Mutating a minibinder against the ADP-ribose pyrophosphatase YjhB

The target is YjhB, a NUDIX-family ADP-ribose pyrophosphatase from Actinomycetes.

Target sequence: MIRAGVVLLSEHGIAAIERVRDGRTYHVLPGGQVEDGESPAEAARREVHEELGLLVKIRAAVAVVHFGDSTQHYFVADMIGGEFGTGDGPELDSPVDSERGSYRAVWLPVTDLAACDLRPRPIATALQTAPDPWWLLEGWMETPVVLEESG

Starting minibinder sequence: DIDKLLEALLKILKSKDFKKAFSFEARRLVYRIFWEFFREYKKLKKEGDEEAIEKLFEDFYESLVEVFKENKDDSSEAVKAIFGVLDELFKALQ

Computed backbone of the complex, before any changes:
Amino acid sequence: MIRAGVVLLSEHGIAAIERVRDGRTYHVLPGGQVEDGESPAEAARREVHEELGLLVKIRAAVAVVHFGDSTQHYFVADMIGGEFGTGDGPELDSPVDSERGSYRAVWLPVTDLAACDLRPRPIATALQTAPDPWWLLEGWMETPVVLEESG
Amino acid sequence: DIDKLLEALLKILKSKDFKKAFSFEARRLVYRIFWEFFREYKKLKKEGDEEAIEKLFEDFYESLVEVFKENKDDSSEAVKAIFGVLDELFKALQ
């Protein structure tokens, strides 16, 4: 399974989707499955619009995360339009009480990523422990990394 | 020793003083300039092309001057430290 997502950094922190499922709150970077006929970068751009309501320019691939049989491609993106929090994907319309849980677009301060259980955890840990998240991301744009996620 | 001077630059870039001297967007631009410089320097050093290294340093210096000019923070301790190390790198390349 191939997934694509974005690391979108602003002065407010990292863009994420808050999920509440089975009484647990955690966060994921925006993204989803790569569909037939699209590249991972195109999927990342599409998913950001669907989940966050933002139009972005994909700058570069920064990480590939392996998690079981899933391969996840992450990109740094820059906001070029839209309005944060105006996404309208099917999962964002789900009732809070549904067995799928609830979804909400949020900005996470970089200091809070671990406390918010941001997934993928290797990316969250790297961003939070870096001297500056831009130093890390610019370095990954020069030399993308391969990371492993374990449950 | 050029490698030691490059390590000194990295230390300044990671410092709290540097983060205080530059806005969120300006820091991104400076980090990009430095990563591009380190990538090209490593490549040219491996090739042994001393003339291209000197040109790279001149281009790098000019890029930093332009960014610092646009941010109008010439007097910060981090900016002074950066240019001090750059002057020593320039001498080492002579």

All structures and binding outcomes described here are computed predictions, not measurements.

Round 1 makes R32Y in the binder's third helix, and the design ranks worse. The arginine lies against target E138 and forms a salt bridge with it, despite the nearby positive charge of target R59. With tyrosine, the binder cannot be placed reliably. Losing the charge pair probably costs more than is gained by easing the repulsion, and the starting sequence remains the working design.

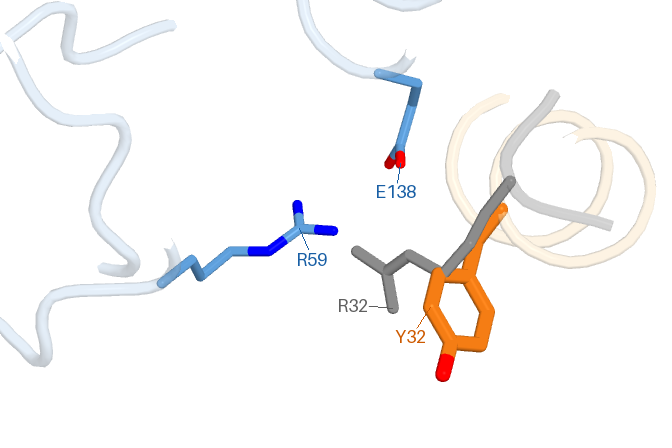
R32Y beside target R59 and E138, with the old side chain in gray, the new one in orange and target residues in blue. In every panel, a dashed line is a polar contact in that particular model; a bond that most other predictions lack is treated as absent in the text.

Round 2 tries F57R in the fourth helix, and computed binding goes down sharply. Binder F57 has no lasting contact with the target, yet the variant's binding mode is uncertain. The contacts do not explain this, though replacing an aromatic ring with a charge may disturb the binder's own packing.

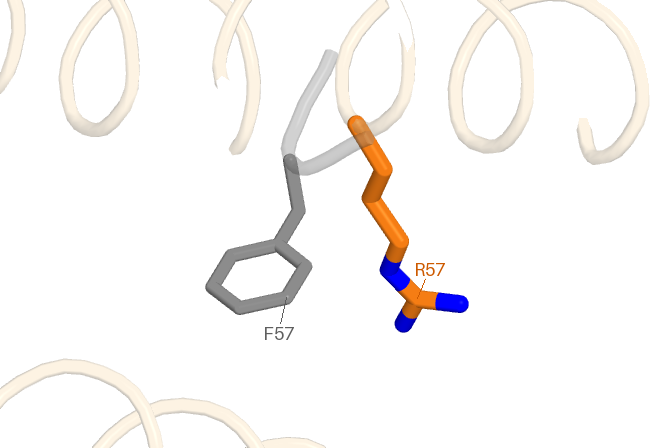
F57R, overlaid on the earlier design's pose, with no target residue near enough to draw.

In round 3, R28L in the third helix ranks far worse. Binder R28 sits near target R59, but forms salt bridges with target D78 and E138 and rests against W134. Leucine keeps a nonpolar surface and offers nothing to those carboxylates, a likely reason why no convincing complex emerges.

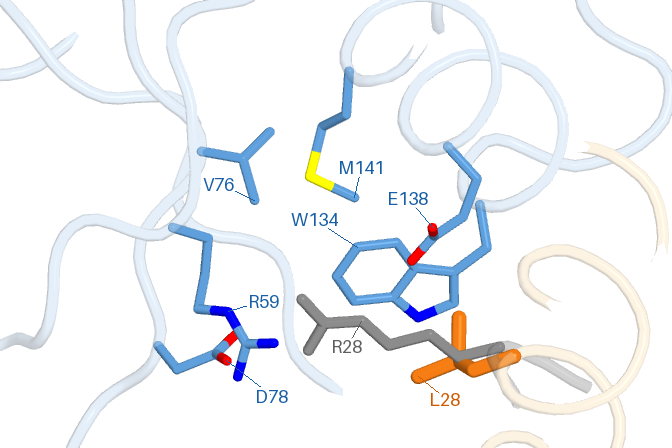
R28L, overlaid on the earlier design's pose, among target R59, V76, D78, W134, E138 and M141.

Round 4 brings K19R to the second helix and leaves computed binding essentially unchanged. Both side chains hydrogen-bond to the backbone of target P131 and lie against D132. Arginine adds some packing on P131, apparently to little effect, so the working design keeps lysine.

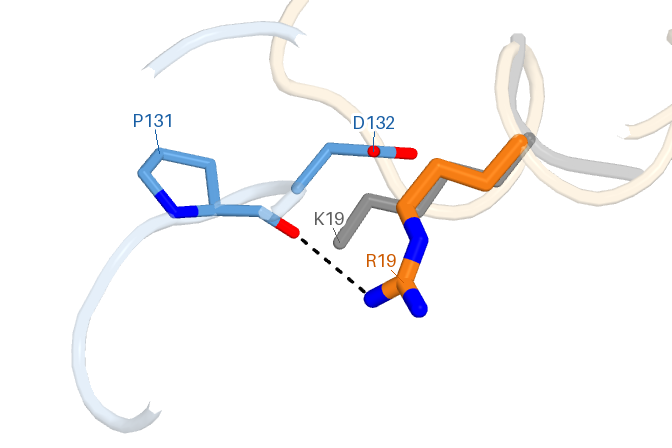
K19R next to target P131 and D132.

F22P, in round 5, is predicted to weaken binding greatly. Binder F22 lies in the loop before the third helix and makes no persistent target contact, so no lost interaction accounts for the variant's uncertain placement. Proline may restrict the loop unfavorably, or the ring may be needed to support the fold.

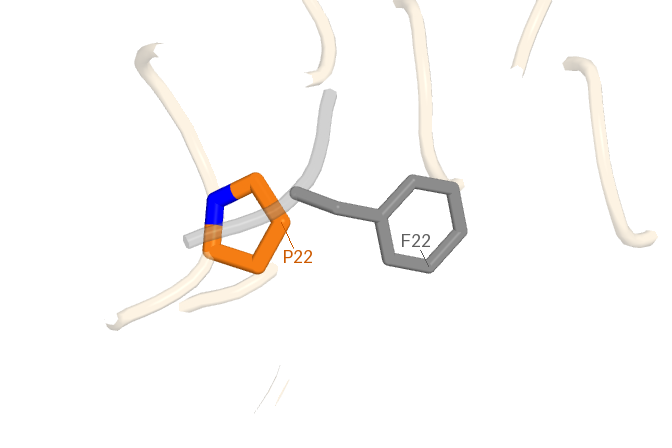
F22P, with no target residue within drawing distance.

Round 6 puts L13K into the first helix, and the result ranks far worse. Binder L13 rests against the indole of target W135, whereas the lysine variant has no well-defined binding mode. A charged amine is presumably costly in this nonpolar contact.

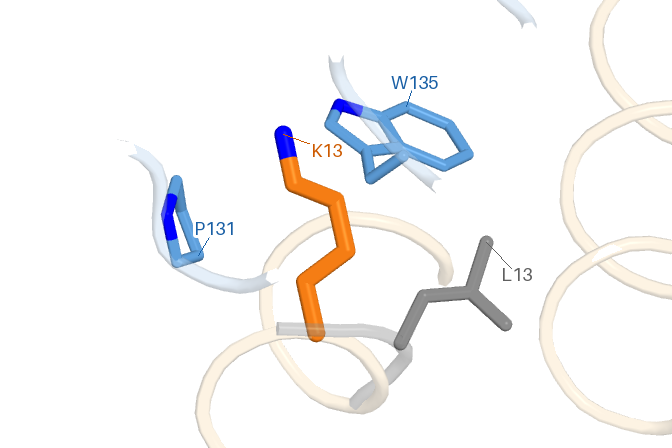
L13K, overlaid on the earlier design's pose, near target P131 and W135.

Round 7 makes F38D in the third helix, and computed binding goes up. The phenylalanine touches target W135, while the aspartate has no stable contact with the target. Binder Y31 also loses its hydrogen bond to target D132. These losses do not explain the gain, although they suggest that the ring at position 38 is dispensable. F38D enters the working design.

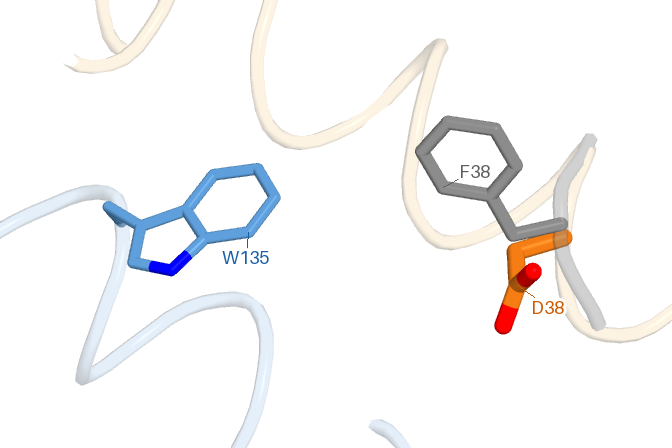
F38D beside target W135.

In round 8, W35F in the same helix ranks far worse than the new working design. Binder W35 lies across target W135, E138 and G139 and hydrogen-bonds to the W135 backbone. Phenylalanine keeps those neighbors and also touches target E142, but it has no ring NH to donate. The lost hydrogen bond is the likeliest cause, perhaps along with the smaller ring.

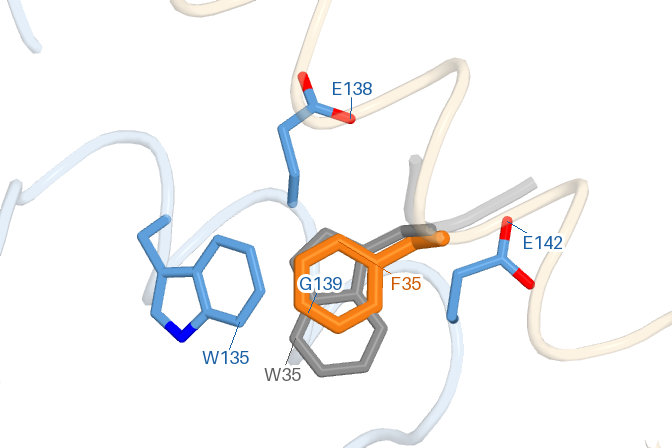
W35F against target W135, E138, G139 and E142.

Round 9 tests K14Q in the first helix, which is predicted to weaken binding. Lysine and glutamine both lie against target P131 and W135, so the contacts offer no clear reason. The positive charge may help at longer range on this largely acidic site, and lysine stays.

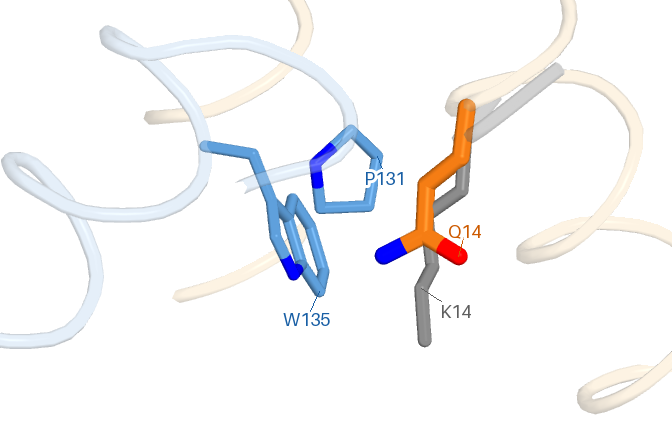
K14Q alongside target P131 and W135.

With F24V in round 10, computed binding goes down steeply. Binder F24, early in the third helix, spans target L9, S10, E11 and W134. The valine variant cannot be positioned with confidence, plausibly because a short, branched side chain cannot cover the patch that the ring does.

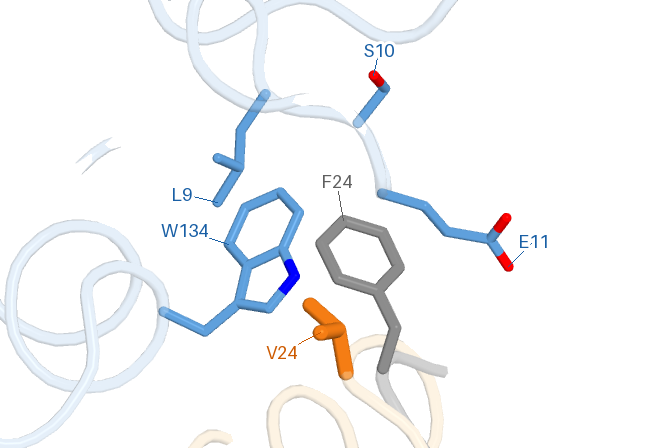
F24V, overlaid on the earlier design's pose, with target L9, S10, E11 and W134.

Round 11 makes R27V, a turn further along that helix, and it ranks far worse. The arginine forms a salt bridge with D132 in a target loop. Valine has neither the charge nor the reach for this, which probably explains why the modelled complex becomes unreliable.

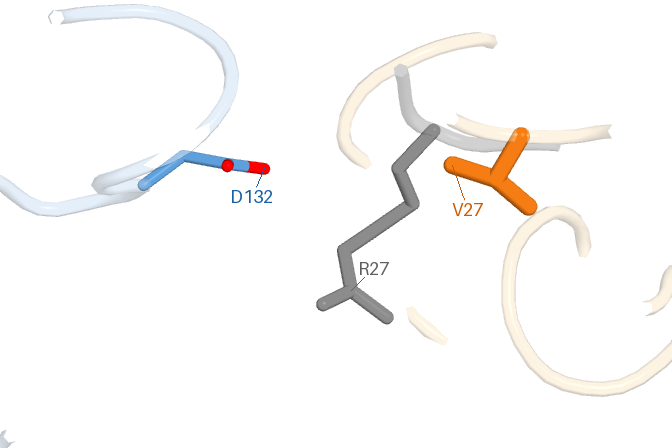
R27V near target D132.

Round 12 introduces L10V in the first helix and is predicted to strengthen binding. Both leucine and valine touch target W135. The smaller side chain may let the indole settle more comfortably, though the contacts alone do not show why it helps. The working design now carries L10V/F38D.

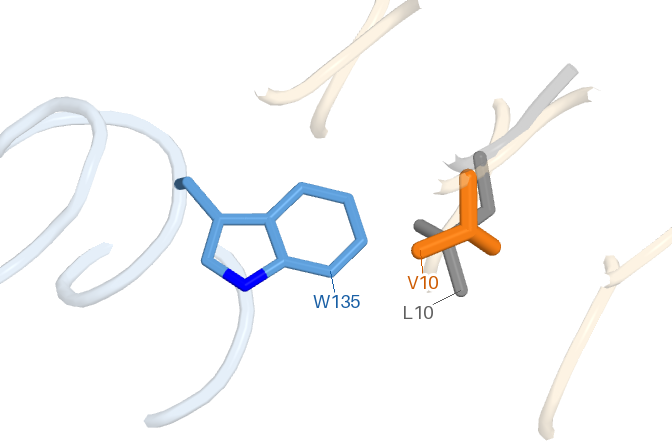
L10V beside target W135.

In round 13, R28K in the third helix sends computed binding far down. Here binder R28 pairs with target D78 and E138 and lies against W134 and E138. Lysine preserves the charge but, like leucine earlier, yields no dependable binding mode. Together these results suggest a need for the broad, flat guanidinium group, which can engage both carboxylates at once.

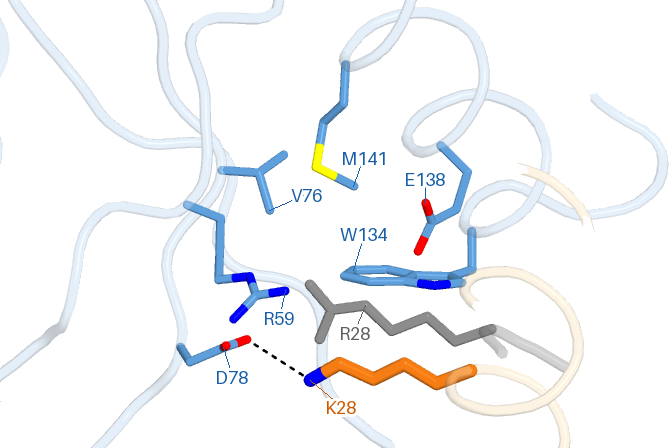
R28K among target R59, V76, D78, W134, E138 and M141.

Round 14 tries L13M in the first helix, and the design ranks far worse. Where leucine sits against target W135, methionine only grazes it. Since lysine also fares badly here, the position seems to need leucine's branched shape as well as its nonpolar character.

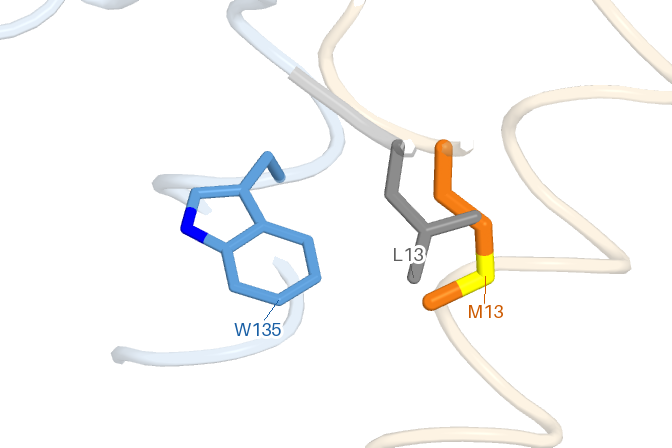
L13M next to target W135.

E7A, in round 15, makes no appreciable difference to the ranking. Neither side chain at this first-helix position engages the target consistently, which fits the neutral result. The mutation is not carried forward.

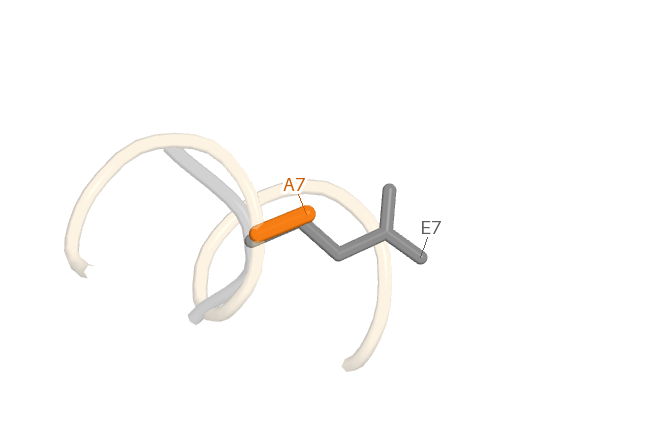
E7A, with no target residue close enough to show.

Round 16 makes E36R in the third helix, and the design ranks better. Binder E36 holds a negative charge close to target E142, whereas arginine lies against E142 and forms a salt bridge with it. Turning a repulsion into an attraction is the likely source of the gain, and E36R joins the working design.

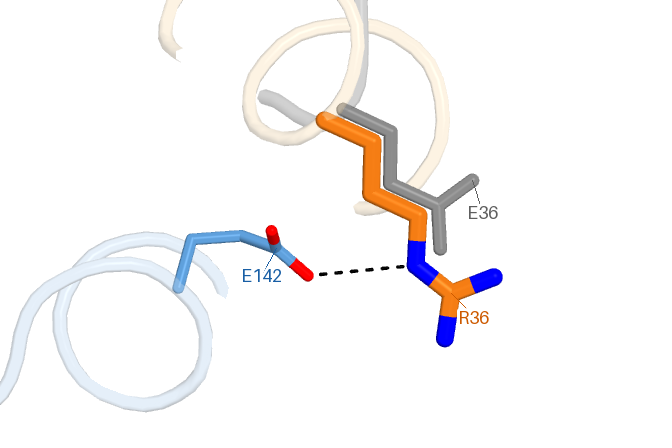
E36R beside target E142.

The best design of the run is L10V/E36R/F38D. It ranks far better than the starting sequence, and its interface is modelled with confidence.

Final sequence: DIDKLLEALVKILKSKDFKKAFSFEARRLVYRIFWRFDREYKKLKKEGDEEAIEKLFEDFYESLVEVFKENKDDSSEAVKAIFGVLDELFKALQ

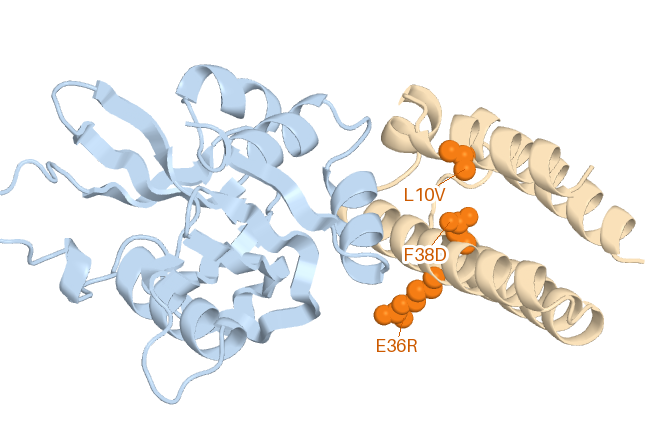
The whole final complex, with the target in pale blue, the binder in pale orange and the side chains changed by L10V/E36R/F38D as orange spheres.

For this target, the predictions favor a binder that fits closely around W134 and W135 and meets the neighboring acids with arginines. Target W135 is surrounded by binder V10, L13, K14, Y31, F34 and W35. Among the side chains tried, the preferences are valine at 10, leucine at 13, lysine at 14 and tryptophan, with its hydrogen bond to the target backbone, at 35. Binder position 24 appears to need a large ring to span target W134 and the L9 to E11 segment, while position 38 does better with aspartate than with phenylalanine.

The favored charge pairs join binder R27 to target D132, R28 to D78 and E138, R32 to E138, and both R36 and the untested R39 to E142. The predictions argue against removing the charge at binder positions 27, 28 or 32, or placing an acid opposite target E142. They also counsel care with seemingly mild swaps such as R28K, L13M and W35F, and with drastic changes at binder F22 and F57, which may support the fold from outside the interface.